# Side-chain swaps in a nanobody against a Paenibacillus regulator

The target is a helix-turn-helix transcriptional regulator from Paenibacillus.

Target sequence: MTEQEIYTFIGSNIRRWRISKKWTQDELGVKLEMSRPSISNIEAGRHHISLHLLFRLAVILEISPQELISQ

Starting nanobody, numbered sequentially rather than by an antibody scheme: QVQLVESGGGSVQAGGSLRLSCAASGSTISTYDFGWYRQAPGKQRELVAAIISSGLTIYADFVKGRFTISRDNAKNTVYLQMNSLKPEDTAVYYCKAERPRGSGPGDYDSYWGQGTQVTVSS

Backbone model:
Amino acid sequence: MTEQEIYTFIGSNIRRWRISKKWTQDELGVKLEMSRPSISNIEAGRHHISLHLLFRLAVILEISPQELISQ
Amino acid sequence: QVQLVESGGGSVQAGGSLRLSCAASGSTISTYDFGWYRQAPGKQRELVAAIISSGLTIYADFVKGRFTISRDNAKNTVYLQMNSLKPEDTAVYYCKAERPRGSGPGDYDSYWGQGTQVTVSS
């Protein structure tokens, strides 16, 4: 098992919550000051999200950070 | 440039407690974010708990109030207090440190420890 599986899991949660807000990747990118390709990489787990960014995402999505790392 | 060494793992019966330590050297840790991760045999590695430099903490849902992450900057060490241990907590536990590299929100360096084994018997 590799570190990659952590970020694939977290990325899929980010995508699920973004879709629940009815936001595009572009719209999430604007909120995070990141490009759409960067959001796509994070959601696919190709870009390994930092703990700091995870907390910012939780604030932006109006959820508890636990929702991004839990099933 | 930071090196992390985990310790405090071992074998314990269900319901027991362990305290894991993640000792840092090579840099002071006051500006670093830390996470404890675990990997059980045949399972993917998963985040257990994190503490960012501001002191905010996050716990995975499976923790259910049983674990506490803390940091002691004077000792350059991060802890995971694990109470009410269950057999499903059996895993290698890893400490990870993160430091921002630049001004971008995704630009950071990361450092892993070697891991410490936790075994919980029923």

All structures and binding effects here are computed, not measured, and reflect how a prediction model judges the interface.

## I52V

Ile52, in the binder's CDR2, rests against the target's Leu51 and Phe55. Is it true that the valine mutant is predicted to bind about as well as the starting design?

No, it is predicted to bind worse, and it cannot be placed reliably on the target. Valine is one carbon shorter and may fall short of this hydrophobic pair.

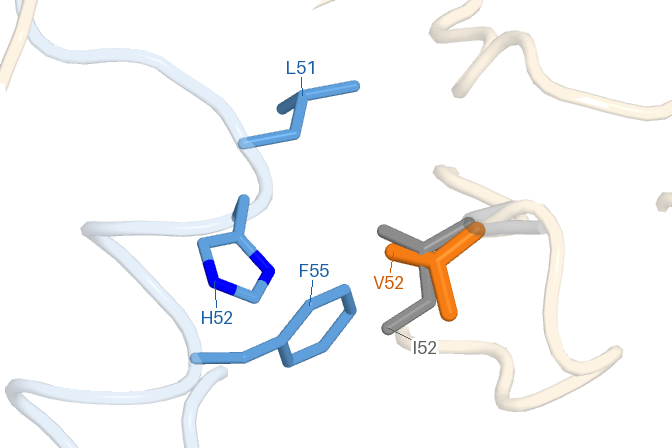
I52V near target Leu51, His52 and Phe55, with the old side chain gray, the new one orange and the target's residues blue. In every panel, a dashed line is a polar contact in that particular model; the text follows the consensus of the predictions, so the two can differ.

## G35L

The binder's Gly35, in CDR1, only grazes target Leu51. Would leucine help or hurt the predicted interaction?

It hurts badly, leaving no dependable model of the complex. There may be no room for a bulky side chain here.

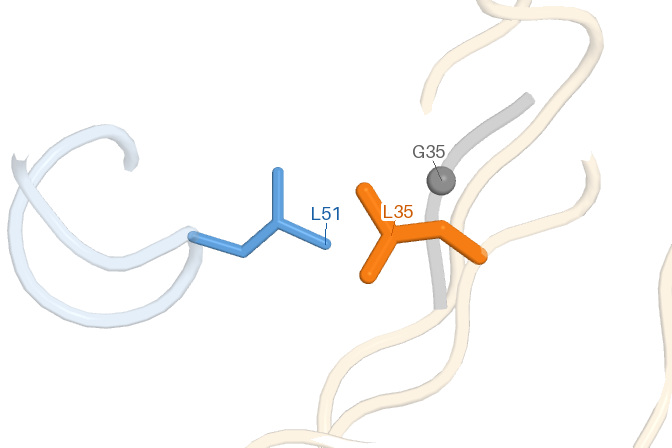
G35L beside target Leu51.

## Y108M

The binder's Tyr108, in CDR3, lies along the target loop of His48, Ile49 and Ser50 and hydrogen-bonds to the His48 backbone. With methionine here, would predicted binding suffer?

Yes, it would. Methionine still touches His48 and Ser50, but loses Ile49 and the hydrogen bond, which probably explains the decline.

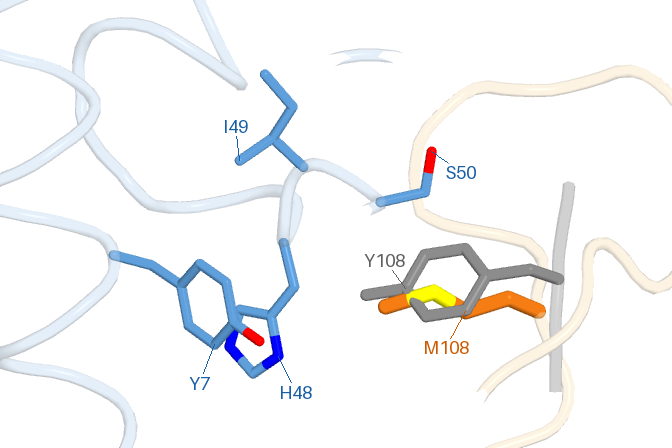
Y108M with target Tyr7, His48, Ile49 and Ser50.

## D33E

Asp33, in the binder's CDR1, sits against target Leu51. Does the glutamate mutant gain or lose predicted affinity relative to the working design, still the starting sequence?

It loses affinity, and its placement becomes uncertain. The charge is unchanged, so the extra length is the likely problem.

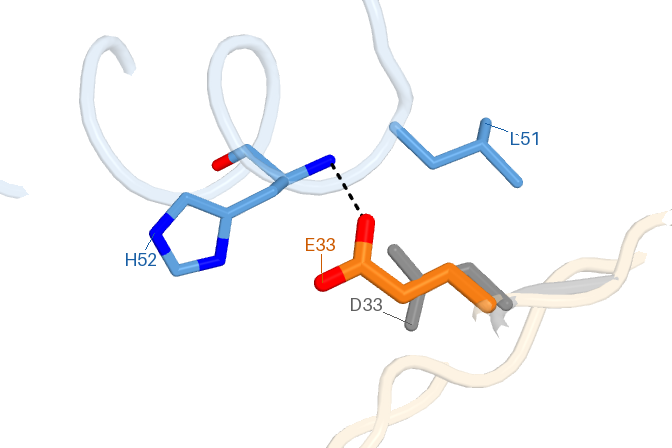
D33E near target Leu51 and His52.

## G106L

The binder's Gly106, in CDR3, hydrogen-bonds through its backbone to target His47. True or false: the leucine mutant and the working design are predicted to bind about equally?

False: the mutant is predicted to bind better and becomes the working design. The hydrogen bond drops out of this model, but leucine packs against the target's Met34, Ile42 and His47, and binder Pro105 now reaches target Leu53. The gain probably comes from covering a largely hydrophobic patch that glycine leaves bare.

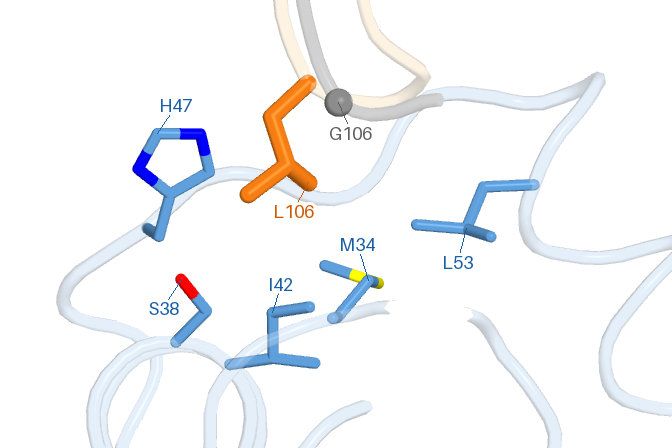
G106L among target Met34, Ser38, Ile42, His47 and Leu53.

## D33E on the G106L background

Binder Asp33 still touches target Leu51. With Leu106 in place, does glutamate help or hurt modelled binding?

It hurts. Glutamate keeps Leu51 and adds target His52, including a hydrogen bond to its backbone. However, binder Gln44, Pro105 and Leu106 lose contact with target Glu5, Leu53 and Met34, respectively. The longer side chain may nudge the binder out of position, so a local gain need not improve the whole interface.

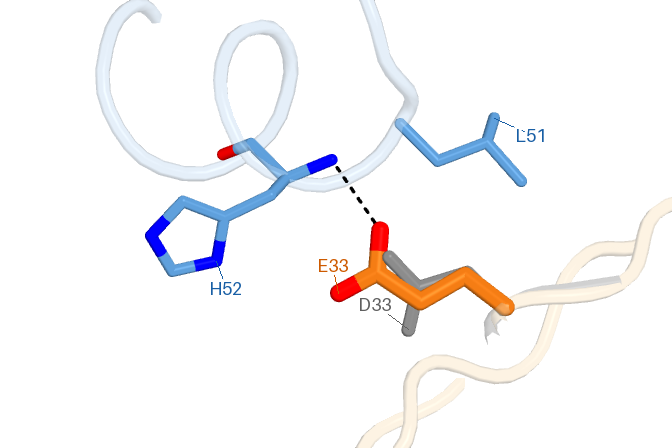
D33E on the G106L background, with target Leu51 and His52.

## F34G

The binder's Phe34, in CDR1, makes only marginal contact with target Leu51. Would predicted binding suffer if it became glycine?

Yes. Glycine brushes Leu51 just as lightly, and binder Gln39 picks up target Met1, so the contacts do not explain the loss. The ring may instead support the nanobody's own fold.

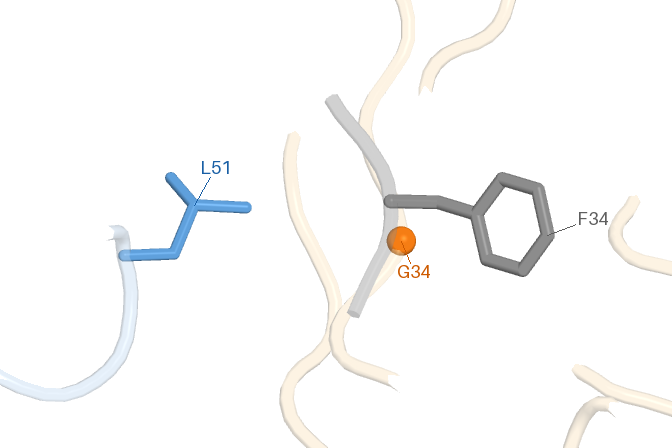
F34G near target Leu51.

## Y108S

This swap puts serine in place of binder Tyr108, which covers target His48 to Ser50 and bonds to the His48 backbone. Is affinity expected to rise or fall?

It is expected to fall. Serine only skims Ser50. Binder Leu106 gains a backbone hydrogen bond to target His47, while binder Pro105 loses target Leu53. A hydroxyl seems of little use without the ring that carries it to the loop.

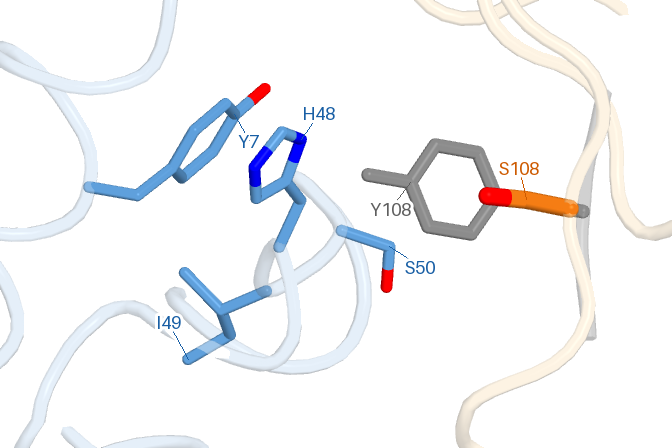
Y108S with target Tyr7, His48, Ile49 and Ser50.

## E98V

The binder's Glu98, in CDR3, touches target Leu51 and hydrogen-bonds to its backbone. Is it true that valine leaves predicted binding about the same?

No, predicted binding is far worse, with no trustworthy placement on the target. Valine's side chain cannot form that hydrogen bond, which may be a key anchor.

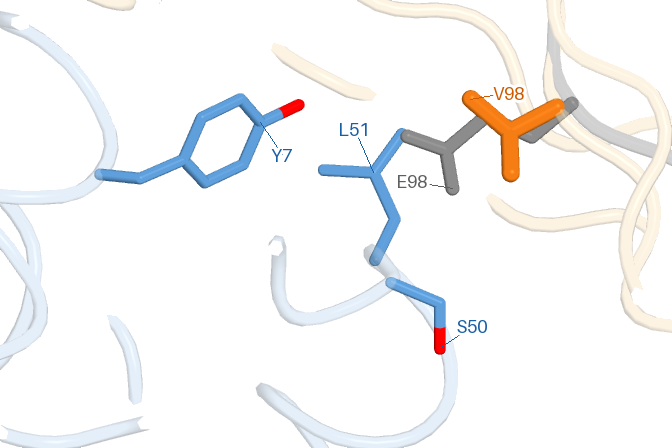
E98V overlaid on the working design's pose, with target Tyr7, Ser50 and Leu51.

## P105L

Pro105, in the binder's CDR3, packs against target Met34 and Leu53. Will leucine help or hurt the computed interaction?

It helps, and the working design becomes G106L+P105L. Leucine keeps both contacts and adds target Arg56. Its longer reach probably covers more nonpolar surface, perhaps including the carbon stem of the arginine.

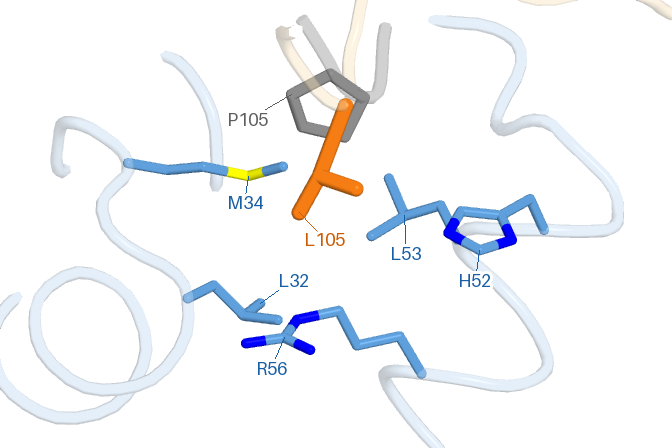
P105L among target Leu32, Met34, His52, Leu53 and Arg56.

## P100V

The binder's Pro100, also in CDR3, has no consistent contact with the target. Would valine here weaken predicted binding?

No, it holds about steady, and the swap is not kept. Valine reaches target His52, but binder Ile52 loses target Leu51 and binder Asp61 stops packing against target Gln66. These changes may cancel out.

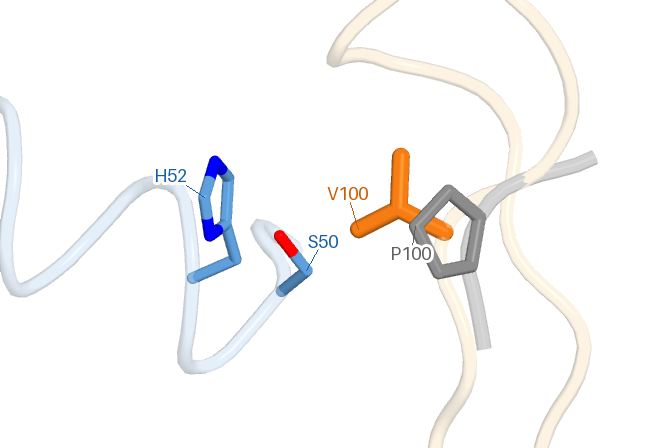
P100V near target Ser50 and His52.

## S54N

Ser54, in the binder's CDR2, makes no lasting contact with the target. Does the asparagine mutant gain or lose modelled affinity?

Neither: it is about the same, so serine stays. Asparagine finds no regular partner either, suggesting that this position lies outside the interface.

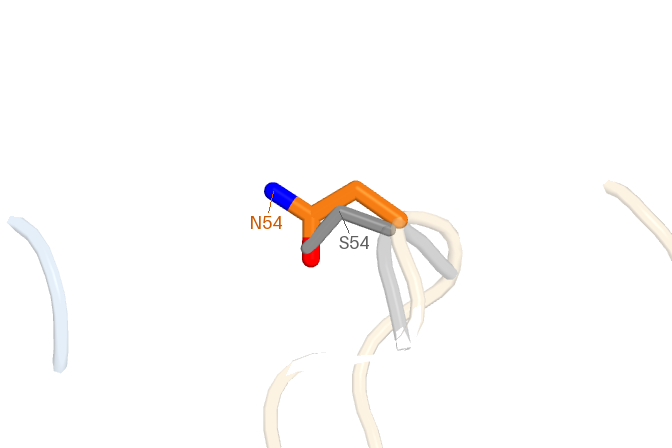
S54N, with no target residue close enough to be drawn.

## Y108I

Here isoleucine replaces binder Tyr108, the ring that spans target His48 to Ser50 and bonds to the loop's backbone. True or false: predicted binding stays about level with the working design?

False: it is predicted to be much worse. Isoleucine retains only Ser50. Binder Arg45 and Tyr59 gain contacts with target Met1 and Gln66, respectively, while binder Asp61 stops packing on Gln66 and binder Leu105 loses target Met34. A branched nonpolar side chain apparently cannot supply tyrosine's reach or hydrogen bond.

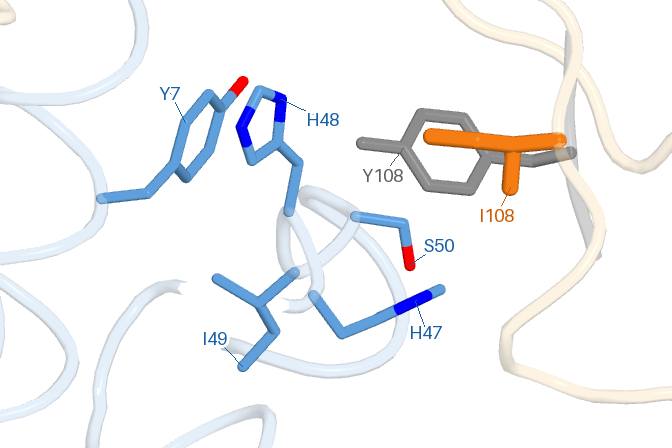
Y108I with target Tyr7 and His47 to Ser50.

## Y108W

Tryptophan offers a larger ring system, also with a hydrogen-bond donor, where binder Tyr108 meets target His48 to Ser50. Would it help or hurt in the prediction?

It hurts greatly. Tryptophan lies against target Ser50 and His52, abandoning His48 and Ile49, and binder Asp61 loses its hydrogen bond and packing with target Gln66. Like methionine, serine and isoleucine, it misses both Ile49 and the His48 backbone, suggesting that tyrosine's particular geometry matters.

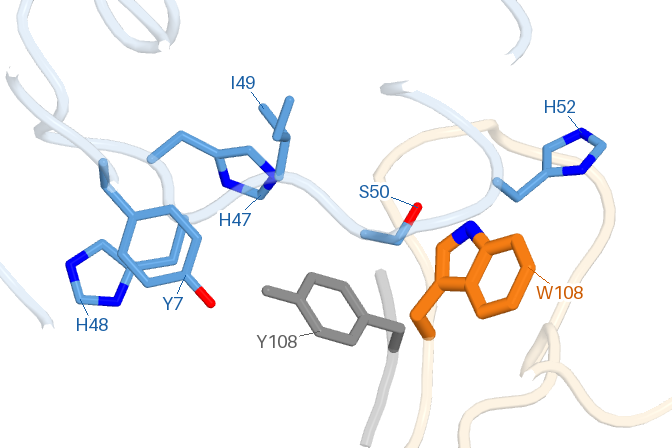
Y108W with target Tyr7, His47 to Ser50, and His52.

## I58A

The binder's Ile58, in CDR2, contacts the target's helical residues Phe55, Pro65, Gln66 and Ile69. If it is trimmed to alanine, does predicted binding suffer?

No, it improves, and the working design becomes G106L+P105L+I58A. Alanine keeps only Phe55 and Pro65, while binder Ala50 gains Phe55. Binder Glu98 and Leu105 lose target Ser50 and Leu53, respectively. The contacts alone do not explain the gain, but a smaller side chain may let CDR2 settle more comfortably against Phe55.

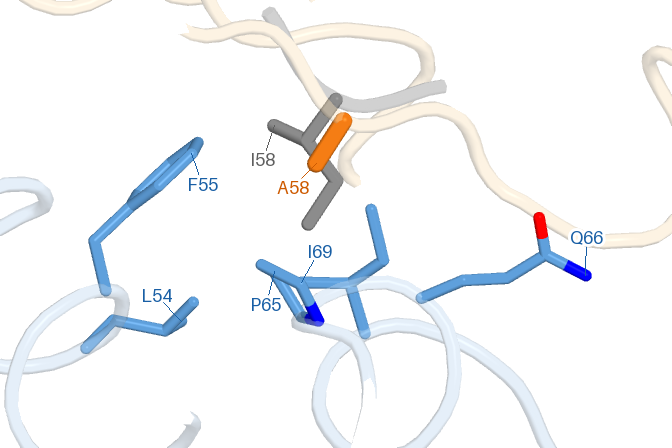
I58A among target Leu54, Phe55, Pro65, Gln66 and Ile69.

## A58Y

The binder's Ala58 now touches target Phe55 and Pro65. Compared with the working design, does the tyrosine mutant gain or lose predicted affinity?

It loses a great deal. Tyrosine keeps both contacts and hydrogen-bonds to the backbone of target Gln66, but distant contacts rearrange. Binder Asp33 loses target Leu51, which binder Leu47 picks up. Binder Tyr37 loses target Ile6, and binder Gln44 moves from target Glu5 to Met1 and Phe9. The bulky ring probably shifts the whole binder, consistent with alanine outperforming isoleucine here.

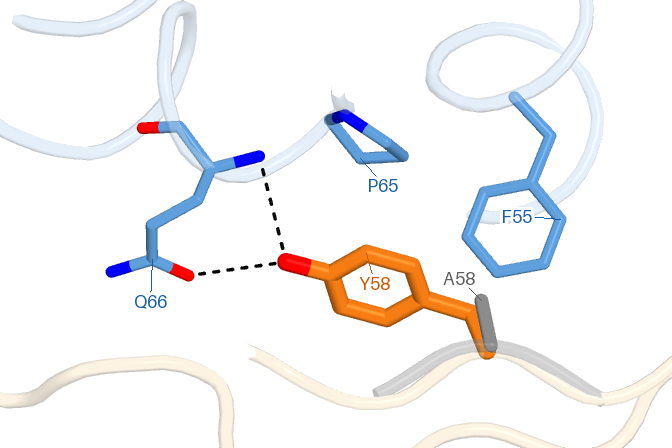
A58Y with target Phe55, Pro65 and Gln66, the old binder overlaid on the new pose.

## What this target wants from a binder

The best design is G106L+P105L+I58A. It is predicted to bind far better than the starting nanobody, with a confidently modelled interface.

Final sequence: QVQLVESGGGSVQAGGSLRLSCAASGSTISTYDFGWYRQAPGKQRELVAAIISSGLTAYADFVKGRFTISRDNAKNTVYLQMNSLKPEDTAVYYCKAERPRGSGLLDYDSYWGQGTQVTVSS

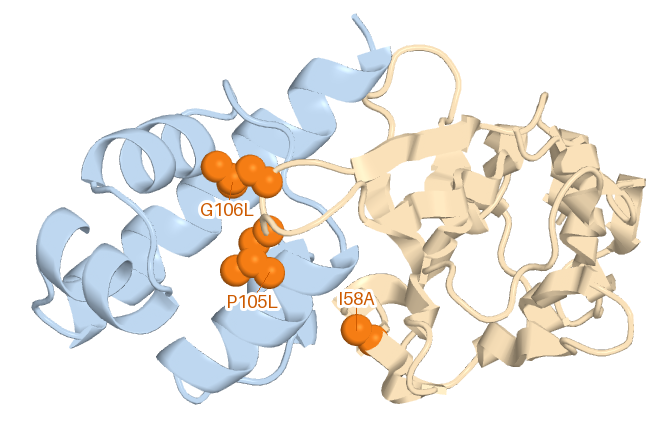
The whole final complex, with the target pale blue, the binder pale orange and the side chains that differ from the start as orange spheres.

In CDR3, the predictions favor leucines at binder positions 105 and 106. Both cover target Met34; Leu105 also reaches Arg56, and Leu106 both packs against and hydrogen-bonds to His47. They also favor keeping two side chains that bond to the target's backbone: Glu98 at Leu51 and Tyr108 at His48.

Around target Leu51 and Phe55, the predictions favor a close fit, with isoleucine at binder position 52, alanine at 58, aspartate at 33 and glycine at 35. Binder Phe34 appears worth keeping despite its slight contact, while the swaps at 54 and 100 make little difference.

Other modelled contacts persist but are not tested by swaps. Binder Lys96 forms a salt bridge with target Glu3 and a hydrogen bond with Tyr7. Binder Ala50 and Leu56 help cover target Phe55. From the framework, Trp112 bonds to target Glu3, Asp61 bonds to target Gln66 and Ser70, Tyr37 and Arg45 cover target Ile6, and Leu47 covers target Ile69.

The predictions argue against adding bulk at binder positions 33, 35 and 58, shortening Ile52, or giving up the backbone bonds of Glu98 and Tyr108. They favor a new contact only when the rest of the interface stays well seated.